The target is a type III secretion protein from Burkholderiaceae, possibly a single domain of it.

Target sequence: MSNASEIQACWAVFWFEPWLGTHPSWLEASSPPGWSALMRRGRAACRAGYALWCNHFGLPEYPRSFETFGLDVQTQRPLYLANATHQPGAAVDLGLTVLAGEQRFAAAWVEHKRELLEVATRERWRAAIMRARLRRLPHPWRAFTVGHERSGVDWACADTAGTVGAAWMRIVAESQWPSTWERLRLTLPRDWVAALEALEQGLDSEQVPSSIRQAARIWATRGEPDTGRHSV

Starting nanobody (VHH) sequence: QVQLQESGGGLVQPGGSLRLSCAASGSISDLRIMGWYRQAPGKQREPVAISFASGIEIYAEPVKGRFTISRDNAQNKVYLQMNSLKPEDTAVYYCWLFEYFLLESSWGQGTQVTVSS

Predicted starting complex, target first:
Amino acid sequence: MSNASEIQACWAVFWFEPWLGTHPSWLEASSPPGWSALMRRGRAACRAGYALWCNHFGLPEYPRSFETFGLDVQTQRPLYLANATHQPGAAVDLGLTVLAGEQRFAAAWVEHKRELLEVATRERWRAAIMRARLRRLPHPWRAFTVGHERSGVDWACADTAGTVGAAWMRIVAESQWPSTWERLRLTLPRDWVAALEALEQGLDSEQVPSSIRQAARIWATRGEPDTGRHSV
Amino acid sequence: QVQLQESGGGLVQPGGSLRLSCAASGSISDLRIMGWYRQAPGKQREPVAISFASGIEIYAEPVKGRFTISRDNAQNKVYLQMNSLKPEDTAVYYCWLFEYFLLESSWGQGTQVTVSS
């Protein structure tokens, strides 16, 4: 378990050096013009570099003070590892938990099982089944609610573990931590976020508190180190 | 392992100045975040100033305008220039380094700063 100083340091990076946690796919698609050259000029240019980064990605700038980032360790704990090394895995675990609990895909499970095994190990899938049996995590899009029609839209990109997980991360962040999603999305593969944004009007943002707490718990658990029990 | 060596503490009169220094040595993969924390008698350890390798600096409100953090990346050192010292600045000051990608903190042993007439 990390102590409060480490959590605060990770939050400081999240707020004030967001480029350190950004998934490479965002920079491959669109780099802030001149940002790299500006940052190579040293510390005198760092304030301008932060402003340039934030303007390019549509991020609000915050005063660089401890009041900004040290507000509430307990409610923002899932943000502890808000970076591209950890967040994509957490999104996949959220998405797998949703998919493991979806009864209406029973006839299509053979095809989806192959895709799921390509994205996740059998161990991660078994864990998702166990989580879903303890407490179901509903699909974040209304199109997957009983009786809802899905005609006229290609939902294939939305019904993947990564994209479903990203949708739940957005729901949790917008419910629990206002103004954090704009930065959090950059920690995920760009194509997952693009799919989410393309279909955002169908997102069920009015999830019940128990589902939001469950999603947050799954998210926070991914931040823990793997115990390494496969040494054989 | 990273070792941190602090120096520069001592006794000073109100309104005086001190300069703390901290040198980092050992196996350091990235010196992204270095800074100073302090612990006054009967209080919890609190952040004072944090310096990022990018040049971003963050200060606690009570020290803004009076304290200046600086760093020498080539020598793996961080400094805290403390001006206009007040009795409430009396504390043990700890050098701190956080290796962001390893999620590991390192702490110095602390240096006493006492501000009294």

Every structure and every outcome described here comes from a prediction model, and none has been tested at the bench. Residues are numbered sequentially along each chain as shown.

Round 1: S54->R

S54 sits in the nanobody's CDR2 loop, where it hydrogen-bonds to the target's E17 and packs against it. The swap replaces this small polar residue with a long, positively charged one, facing an acidic target residue.

The swap is predicted to weaken binding by a large margin, so the parent sequence keeps S54. The model finds no placement for the variant that it trusts, which leaves no new contacts to read. Opposite charges might have been expected to help next to E17; arginine's bulk is a possible reason they don't.

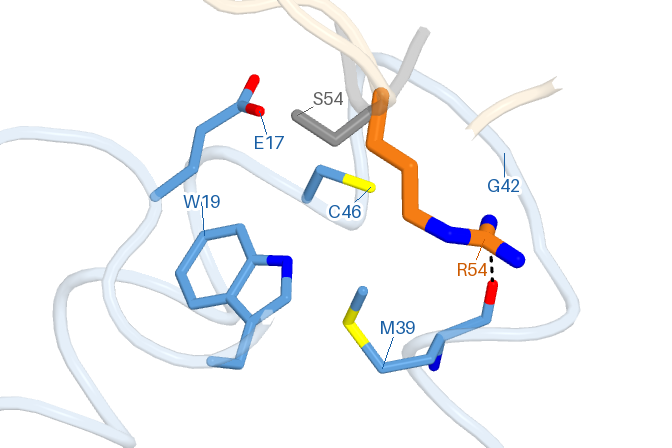
Close-up of S54->R, with the old side chain in gray, the new one in orange and target residues E17, W19, M39, G42 and C46 in blue. These views use one predicted model apiece and draw its polar contacts as dashes; a bond that most other predictions lack is treated as absent in the text.

Round 2: I58->L + E104->R

I58, also in CDR2, packs on the target's F16, S65 and F66. E104, in CDR3, only grazes the target's E6. One swap reshapes a greasy side chain; the other reverses a charge.

The pair is computed to be favorable, a plain gain, and both swaps enter the parent sequence. L58 now packs on F16, R64, F66 and F69, while R104 still makes only marginal contact with E6. Nearby, the binder's G55 gains a backbone hydrogen bond to the target's R47, and the binder's E57 forms a salt bridge with that same arginine. Removing a negative charge near E6 may help, but the two swaps came together and their shares can't be separated.

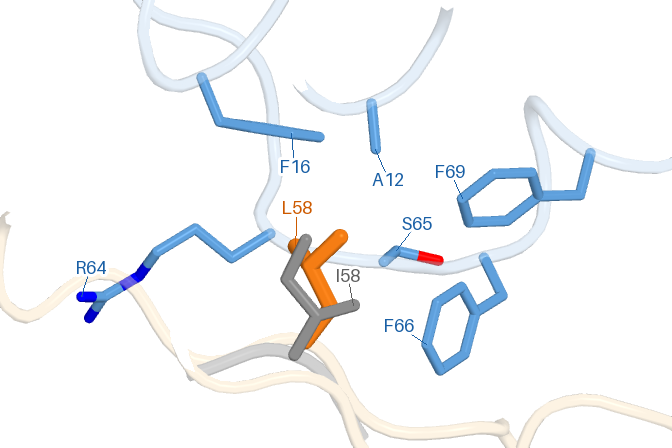
Close-up of I58->L beside target residues A12, F16, R64, S65, F66 and F69.

Round 3: L58->V + Y100->L

L58 holds the contacts just described. Y100, in CDR3, packs on the target's V13 and L20 and hydrogen-bonds to its N83. The swaps shorten the first side chain and replace the second's aromatic ring with a branched aliphatic one.

The modelled interaction gets much weaker, and neither swap is kept. No reliable pose emerges, so the new contacts are unknown. Loss of the ring at 100 is a plausible cause, though the shorter valine at 58 could contribute as well.

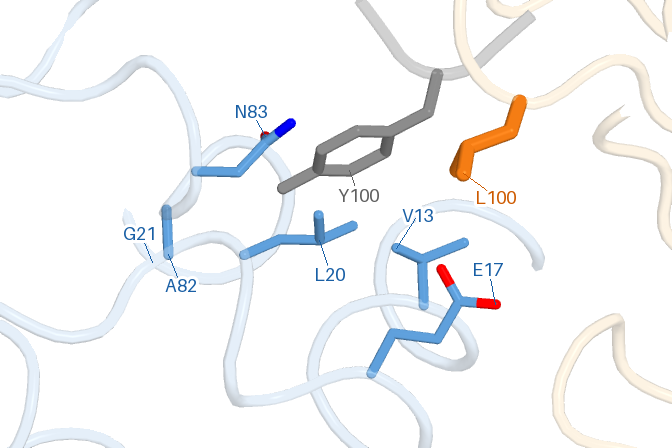
Close-up of Y100->L beside target residues V13, E17, L20, G21, A82 and N83.

Round 4: I56->L + Y100->P

I56 is a CDR2 residue packed on the target's F16, Y50 and R64. Y100 is again the tyrosine against V13 and L20, bonded to N83. Here isoleucine becomes its isomer leucine, and tyrosine becomes proline.

This variant scores far below the parent sequence, which stays unchanged. Once more the model cannot settle the complex with confidence. Proline has no aromatic ring and stiffens the backbone, so it may be the more disruptive of the two, but the round doesn't isolate it.

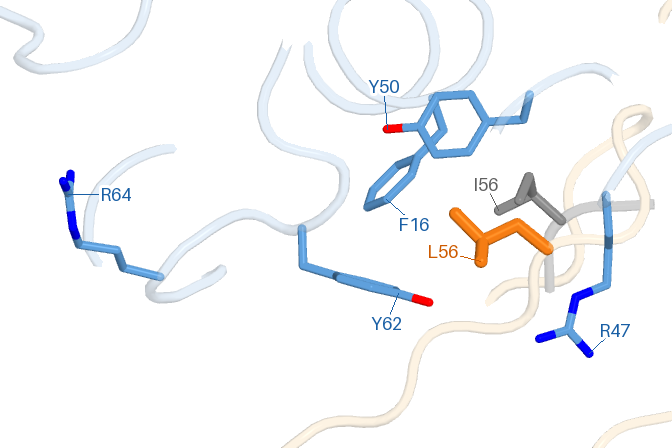
Close-up of I56->L beside target residues F16, R47, Y50, Y62 and R64.

Round 5: I33->F + G55->Q

I33, in CDR1, packs on the target's V13. G55, in CDR2, has no side chain and bonds to the target's R47 through its backbone. Both swaps add size.

The pair ranks far lower, and the parent sequence stands. The new residues do find partners: F33 packs on V13 and E17, and Q55 packs on R43 and hydrogen-bonds to that residue's backbone. Meanwhile the binder's F52 loses its packing on V13, and E57 loses its salt bridge with R47. The added bulk may be gaining local contacts at the expense of its neighbors.

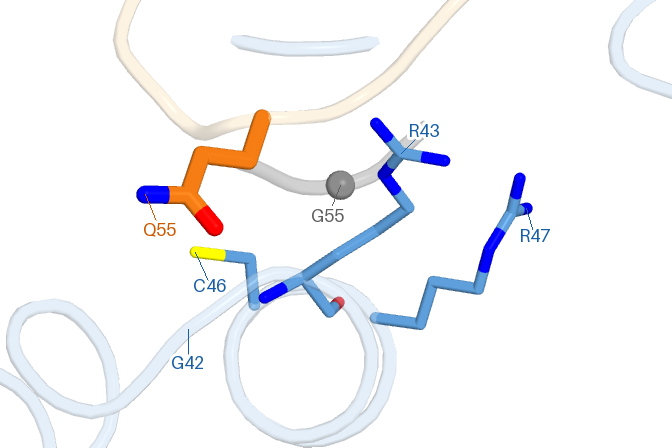
Close-up of G55->Q beside target residues G42, R43, C46 and R47.

Round 6: S54->D + F98->Y

In the current parent, S54 hydrogen-bonds to the target's E17 through both side chain and backbone, packs on E17 and W19, and shares a backbone-to-backbone bond with R47. F98, in CDR3, packs on the target's E6, A9 and C10. The swaps give the first residue a negative charge and the second a hydroxyl group.

Together they are computed to be strongly unfavorable, and both are dropped. The predicted pose is too uncertain to interpret. Aspartate would put a negative charge near E17's own, a likely penalty, but charge can't be the whole story at 54, since the positively charged arginine fares badly too. The share due to F98->Y is unknown.

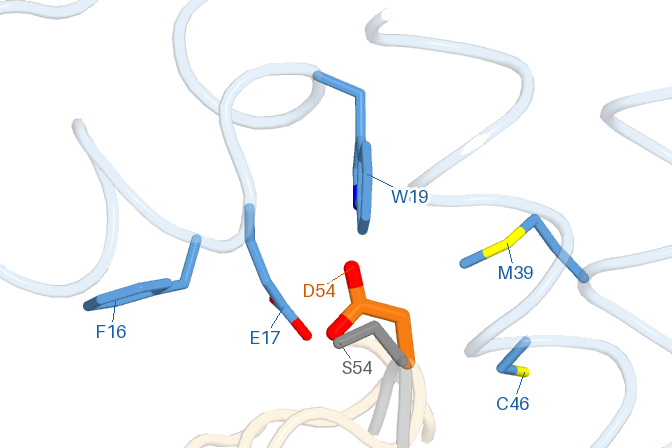
Close-up of S54->D, laid onto the earlier design's pose, beside target residues F16, E17, W19, M39 and C46.

Round 7: F52->L + A53->G

F52, in CDR2, packs on the target's A12, V13 and E17. Its neighbor A53 contributes a backbone hydrogen bond to E17. Both swaps trim the loop.

The modelled interaction gets plainly stronger, and L52 and G53 join the parent sequence. L52 packs on A12, F16 and E17, and G53 retains the backbone bond. Elsewhere contacts are lost: G55's bond and E57's salt bridge to R47, and L58's packing on F66. The contact list therefore doesn't explain the gain. A better fit from smaller side chains is possible, with the credit shared between them.

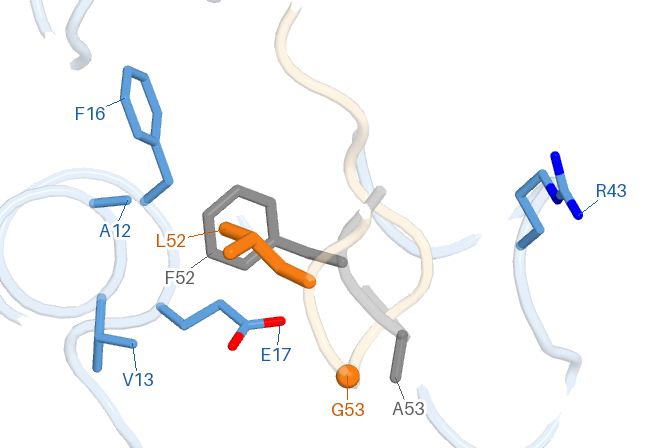
Close-up of F52->L + A53->G beside target residues A12, V13, F16, E17 and R43.

Round 8: Y100->F + L103->G

Y100 now packs on the target's C10, V13 and L20. L103, farther along CDR3, packs on the target's Y80. The first swap removes only a hydroxyl; the second removes a whole side chain.

Predicted binding is essentially unchanged, and the parent sequence is retained. F100 keeps all three contacts and adds G21, G103 merely brushes E6, and L58 picks up packing on E67. It seems that the ring at 100 matters more than its hydroxyl, although a joint result could hide two opposing effects.

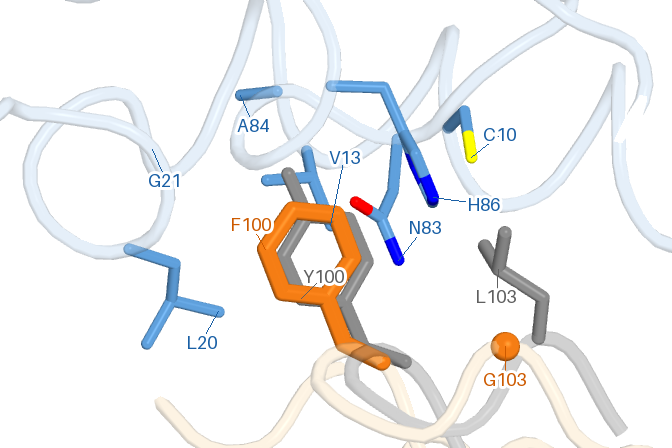
Close-up of Y100->F + L103->G beside target residues C10, V13, L20, G21, N83, A84 and H86.

Round 9: L58->S

L58 currently packs on the target's F16 and F69. This single swap puts a small polar side chain in its place.

The variant scores below the parent sequence, a plain loss, and L58 stays. S58 makes no lasting contact with the target. The binder's P47 also loses its packing on F69, while I33 gains V13. Serine is probably too short and too polar to replace leucine beside these aromatic rings, and here no second swap clouds the reading.

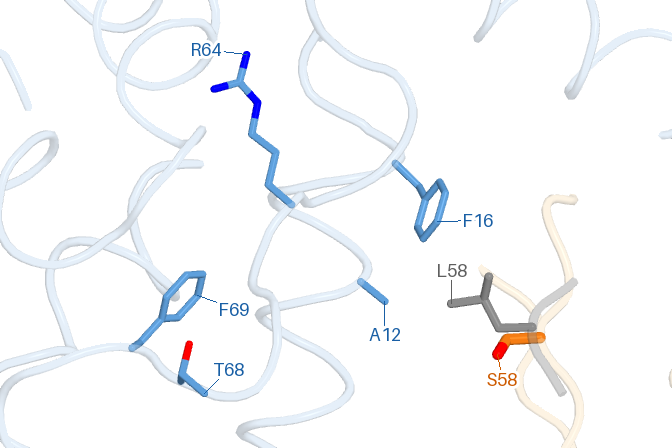
Close-up of L58->S beside target residues A12, F16, R64, T68 and F69.

Round 10: L52->F + L102->I

L52 packs on the target's A12, F16 and E17. L102, in CDR3, has no stable target contact. The first swap restores the starting residue at 52, now next to G53; the second moves a branch point.

The pair is predicted to weaken binding, and the parent sequence keeps both leucines. F52 returns to A12, V13 and E17, and I102 still touches nothing steadily. P47 gains F66, I56 gains R64 and L58 gains S65, but G53's backbone bond to E17 disappears. The larger phenylalanine may disturb that bond, though L102->I remains a possible contributor.

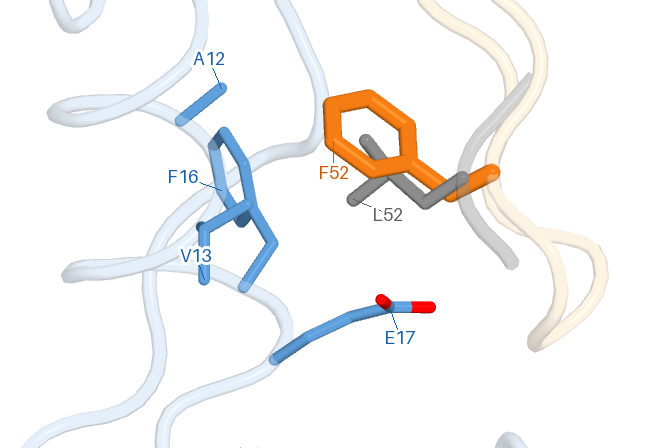
Close-up of L52->F beside target residues A12, V13, F16 and E17.

Round 11: S105->E

S105, near the end of CDR3, hydrogen-bonds to the target's E6. The swap gives it a longer, negatively charged side chain.

It ranks higher in the computation, a plain improvement, and E105 becomes part of the parent sequence. E105 hydrogen-bonds to the target's N3 and S5 in place of E6. At the same time P47, I50 and L58 shift their packing from F69 to F66. The likeliest reason is reach: the longer side chain finds polar partners that suit it.

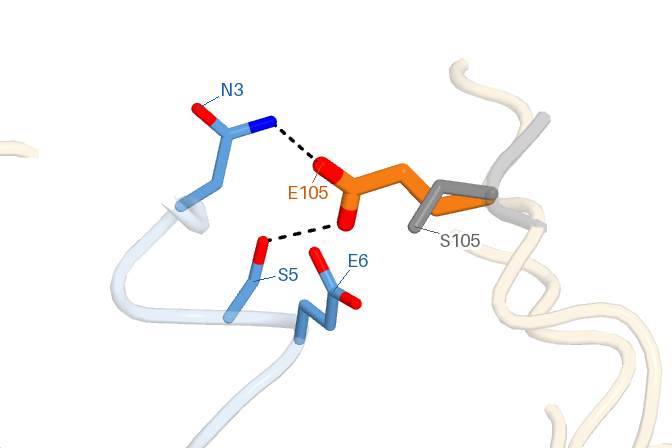
Close-up of S105->E beside target residues N3, S5 and E6.

Round 12: S54->G + L58->Y

S54 still bonds to the target's E17 through side chain and backbone, and L58 packs on F16, R64 and F66. One swap deletes a side chain; the other installs a larger aromatic one.

The pair is computed to be highly unfavorable, and neither swap is carried forward. The model offers no dependable pose. Glycine can't make the serine side chain's hydrogen bond, and tyrosine may be too big for leucine's place; the round can't say which matters more.

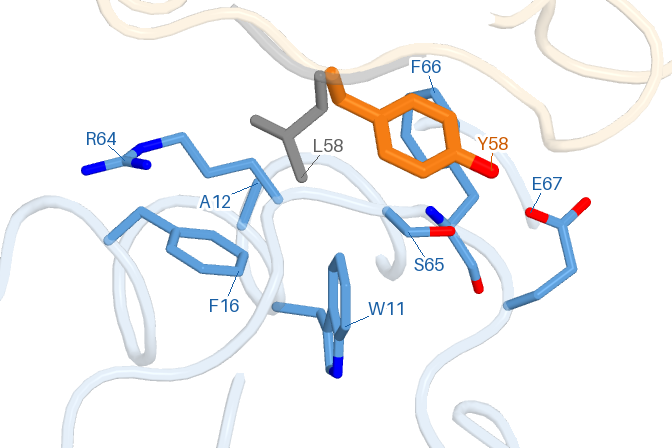
Close-up of L58->Y, laid onto the earlier design's pose, beside target residues W11, A12, F16, R64, S65, F66 and E67.

Round 13: I56->Y + E105->Y

I56 packs on the target's F16, C46 and Y50, and E105 bonds to N3 and S5. Both become tyrosine.

The modelled interaction gets weaker, and the parent sequence is unchanged. Y56 actually touches more, adding R47 and R64, and Y100 and F101 both gain packing on L20. Y105, however, has only fleeting contact with M1 and S2. Losing E105's hydrogen bonds is the probable cost, one that the extra packing doesn't repay.

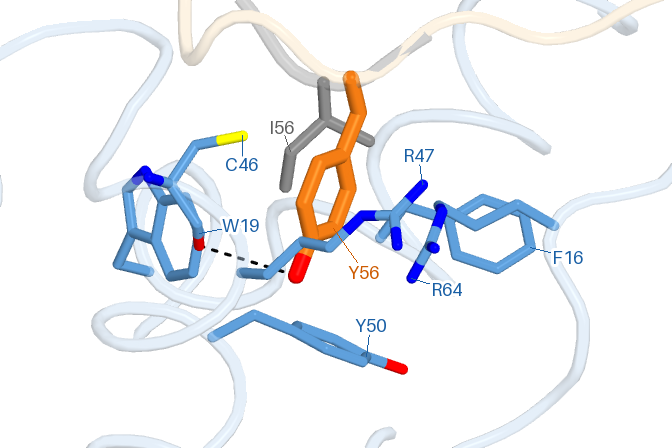
Close-up of I56->Y beside target residues F16, W19, C46, R47, Y50 and R64.

Round 14: F98->W + E105->Y

F98 packs on the target's E6, A9 and C10, with E105 bonded to N3 and S5 as before. The swaps enlarge one aromatic residue and replace the acid with another.

This combination scores far below the parent sequence and is set aside. W98 keeps only E6, and Y105 packs on E6 too. W96 loses S5, and Y100 trades C10 for L20. Tryptophan may be too large to sit against A9 and C10, while the lost bonds at 105 probably add to the damage.

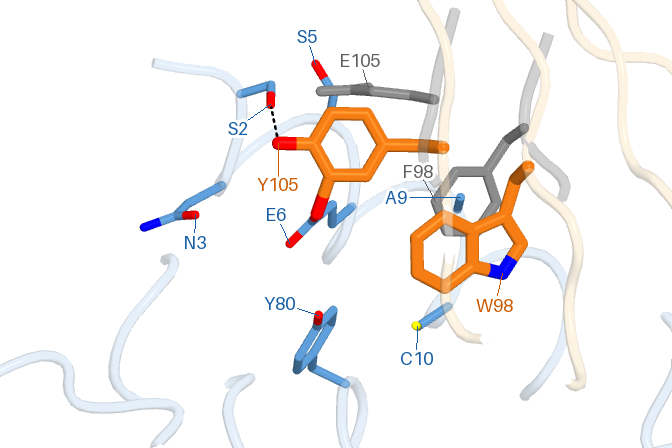
Close-up of F98->W + E105->Y beside target residues S2, N3, S5, E6, A9, C10 and Y80.

Round 15: G55->I

G55 lies close to the target's E17 and R43 but scarcely contacts them. The swap adds a bulky, branched side chain.

It is predicted to weaken binding, a plain loss, so G55 remains. I55 packs on C46 and Y100 gains L20, yet G53 and S54 both lose their backbone bonds to E17, and S54 no longer packs there. The new bulk probably shifts the loop away from E17.

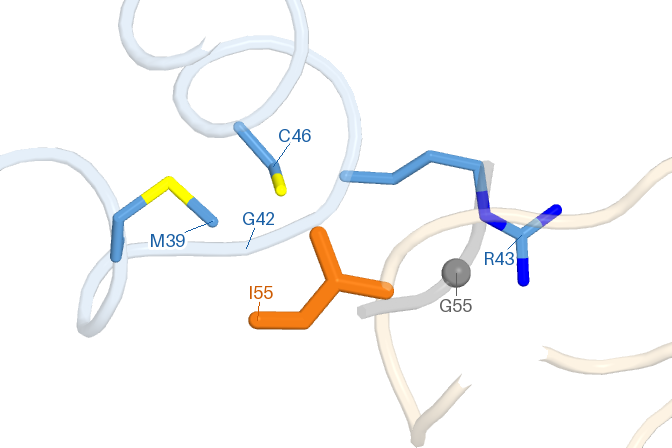
Close-up of G55->I beside target residues M39, G42, R43 and C46.

What the target favors

The best design overall is the one from round 11, carrying I58->L, E104->R, F52->L, A53->G and S105->E. It is predicted to bind far better than the starting sequence, with a confident modelled interface.

Final sequence: QVQLQESGGGLVQPGGSLRLSCAASGSISDLRIMGWYRQAPGKQREPVAISLGSGIELYAEPVKGRFTISRDNAQNKVYLQMNSLKPEDTAVYYCWLFEYFLLRESWGQGTQVTVSS

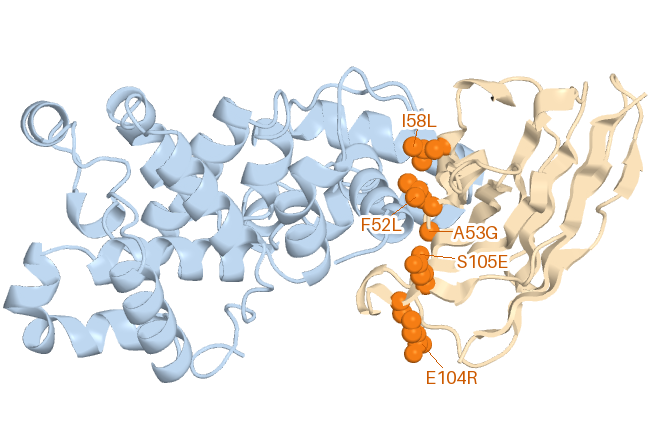
The whole final complex, with the target in pale blue, the binder in pale orange and the side chains that differ from the start as orange spheres.

The predictions favor a compact CDR2 loop against the target's E17. They support serine at 54, where arginine alone fails badly and aspartate and glycine fail in company, and glycine at 55, where added bulk hurts. Leucine at 52 looks better than phenylalanine, though every test there included a second swap.

Around the target's F16, R64 and F66, the favored residue at 58 is leucine. Serine is clearly worse; valine and tyrosine appear only in losing pairs. Isoleucine at 56 also packs on F16, but its alternatives were never tested alone.

In CDR3, position 100 seems to want an aromatic ring against C10 and V13, with tyrosine and phenylalanine about equal. Phenylalanine at 98 suits E6, A9 and C10, and neither tyrosine nor tryptophan has shown a benefit there. Glutamate at 105 is the best-supported polar choice, bonding to N3 and S5.

The things to avoid, as far as these predictions go, are bulk at 55, a charge at 54 and a small polar residue at 58.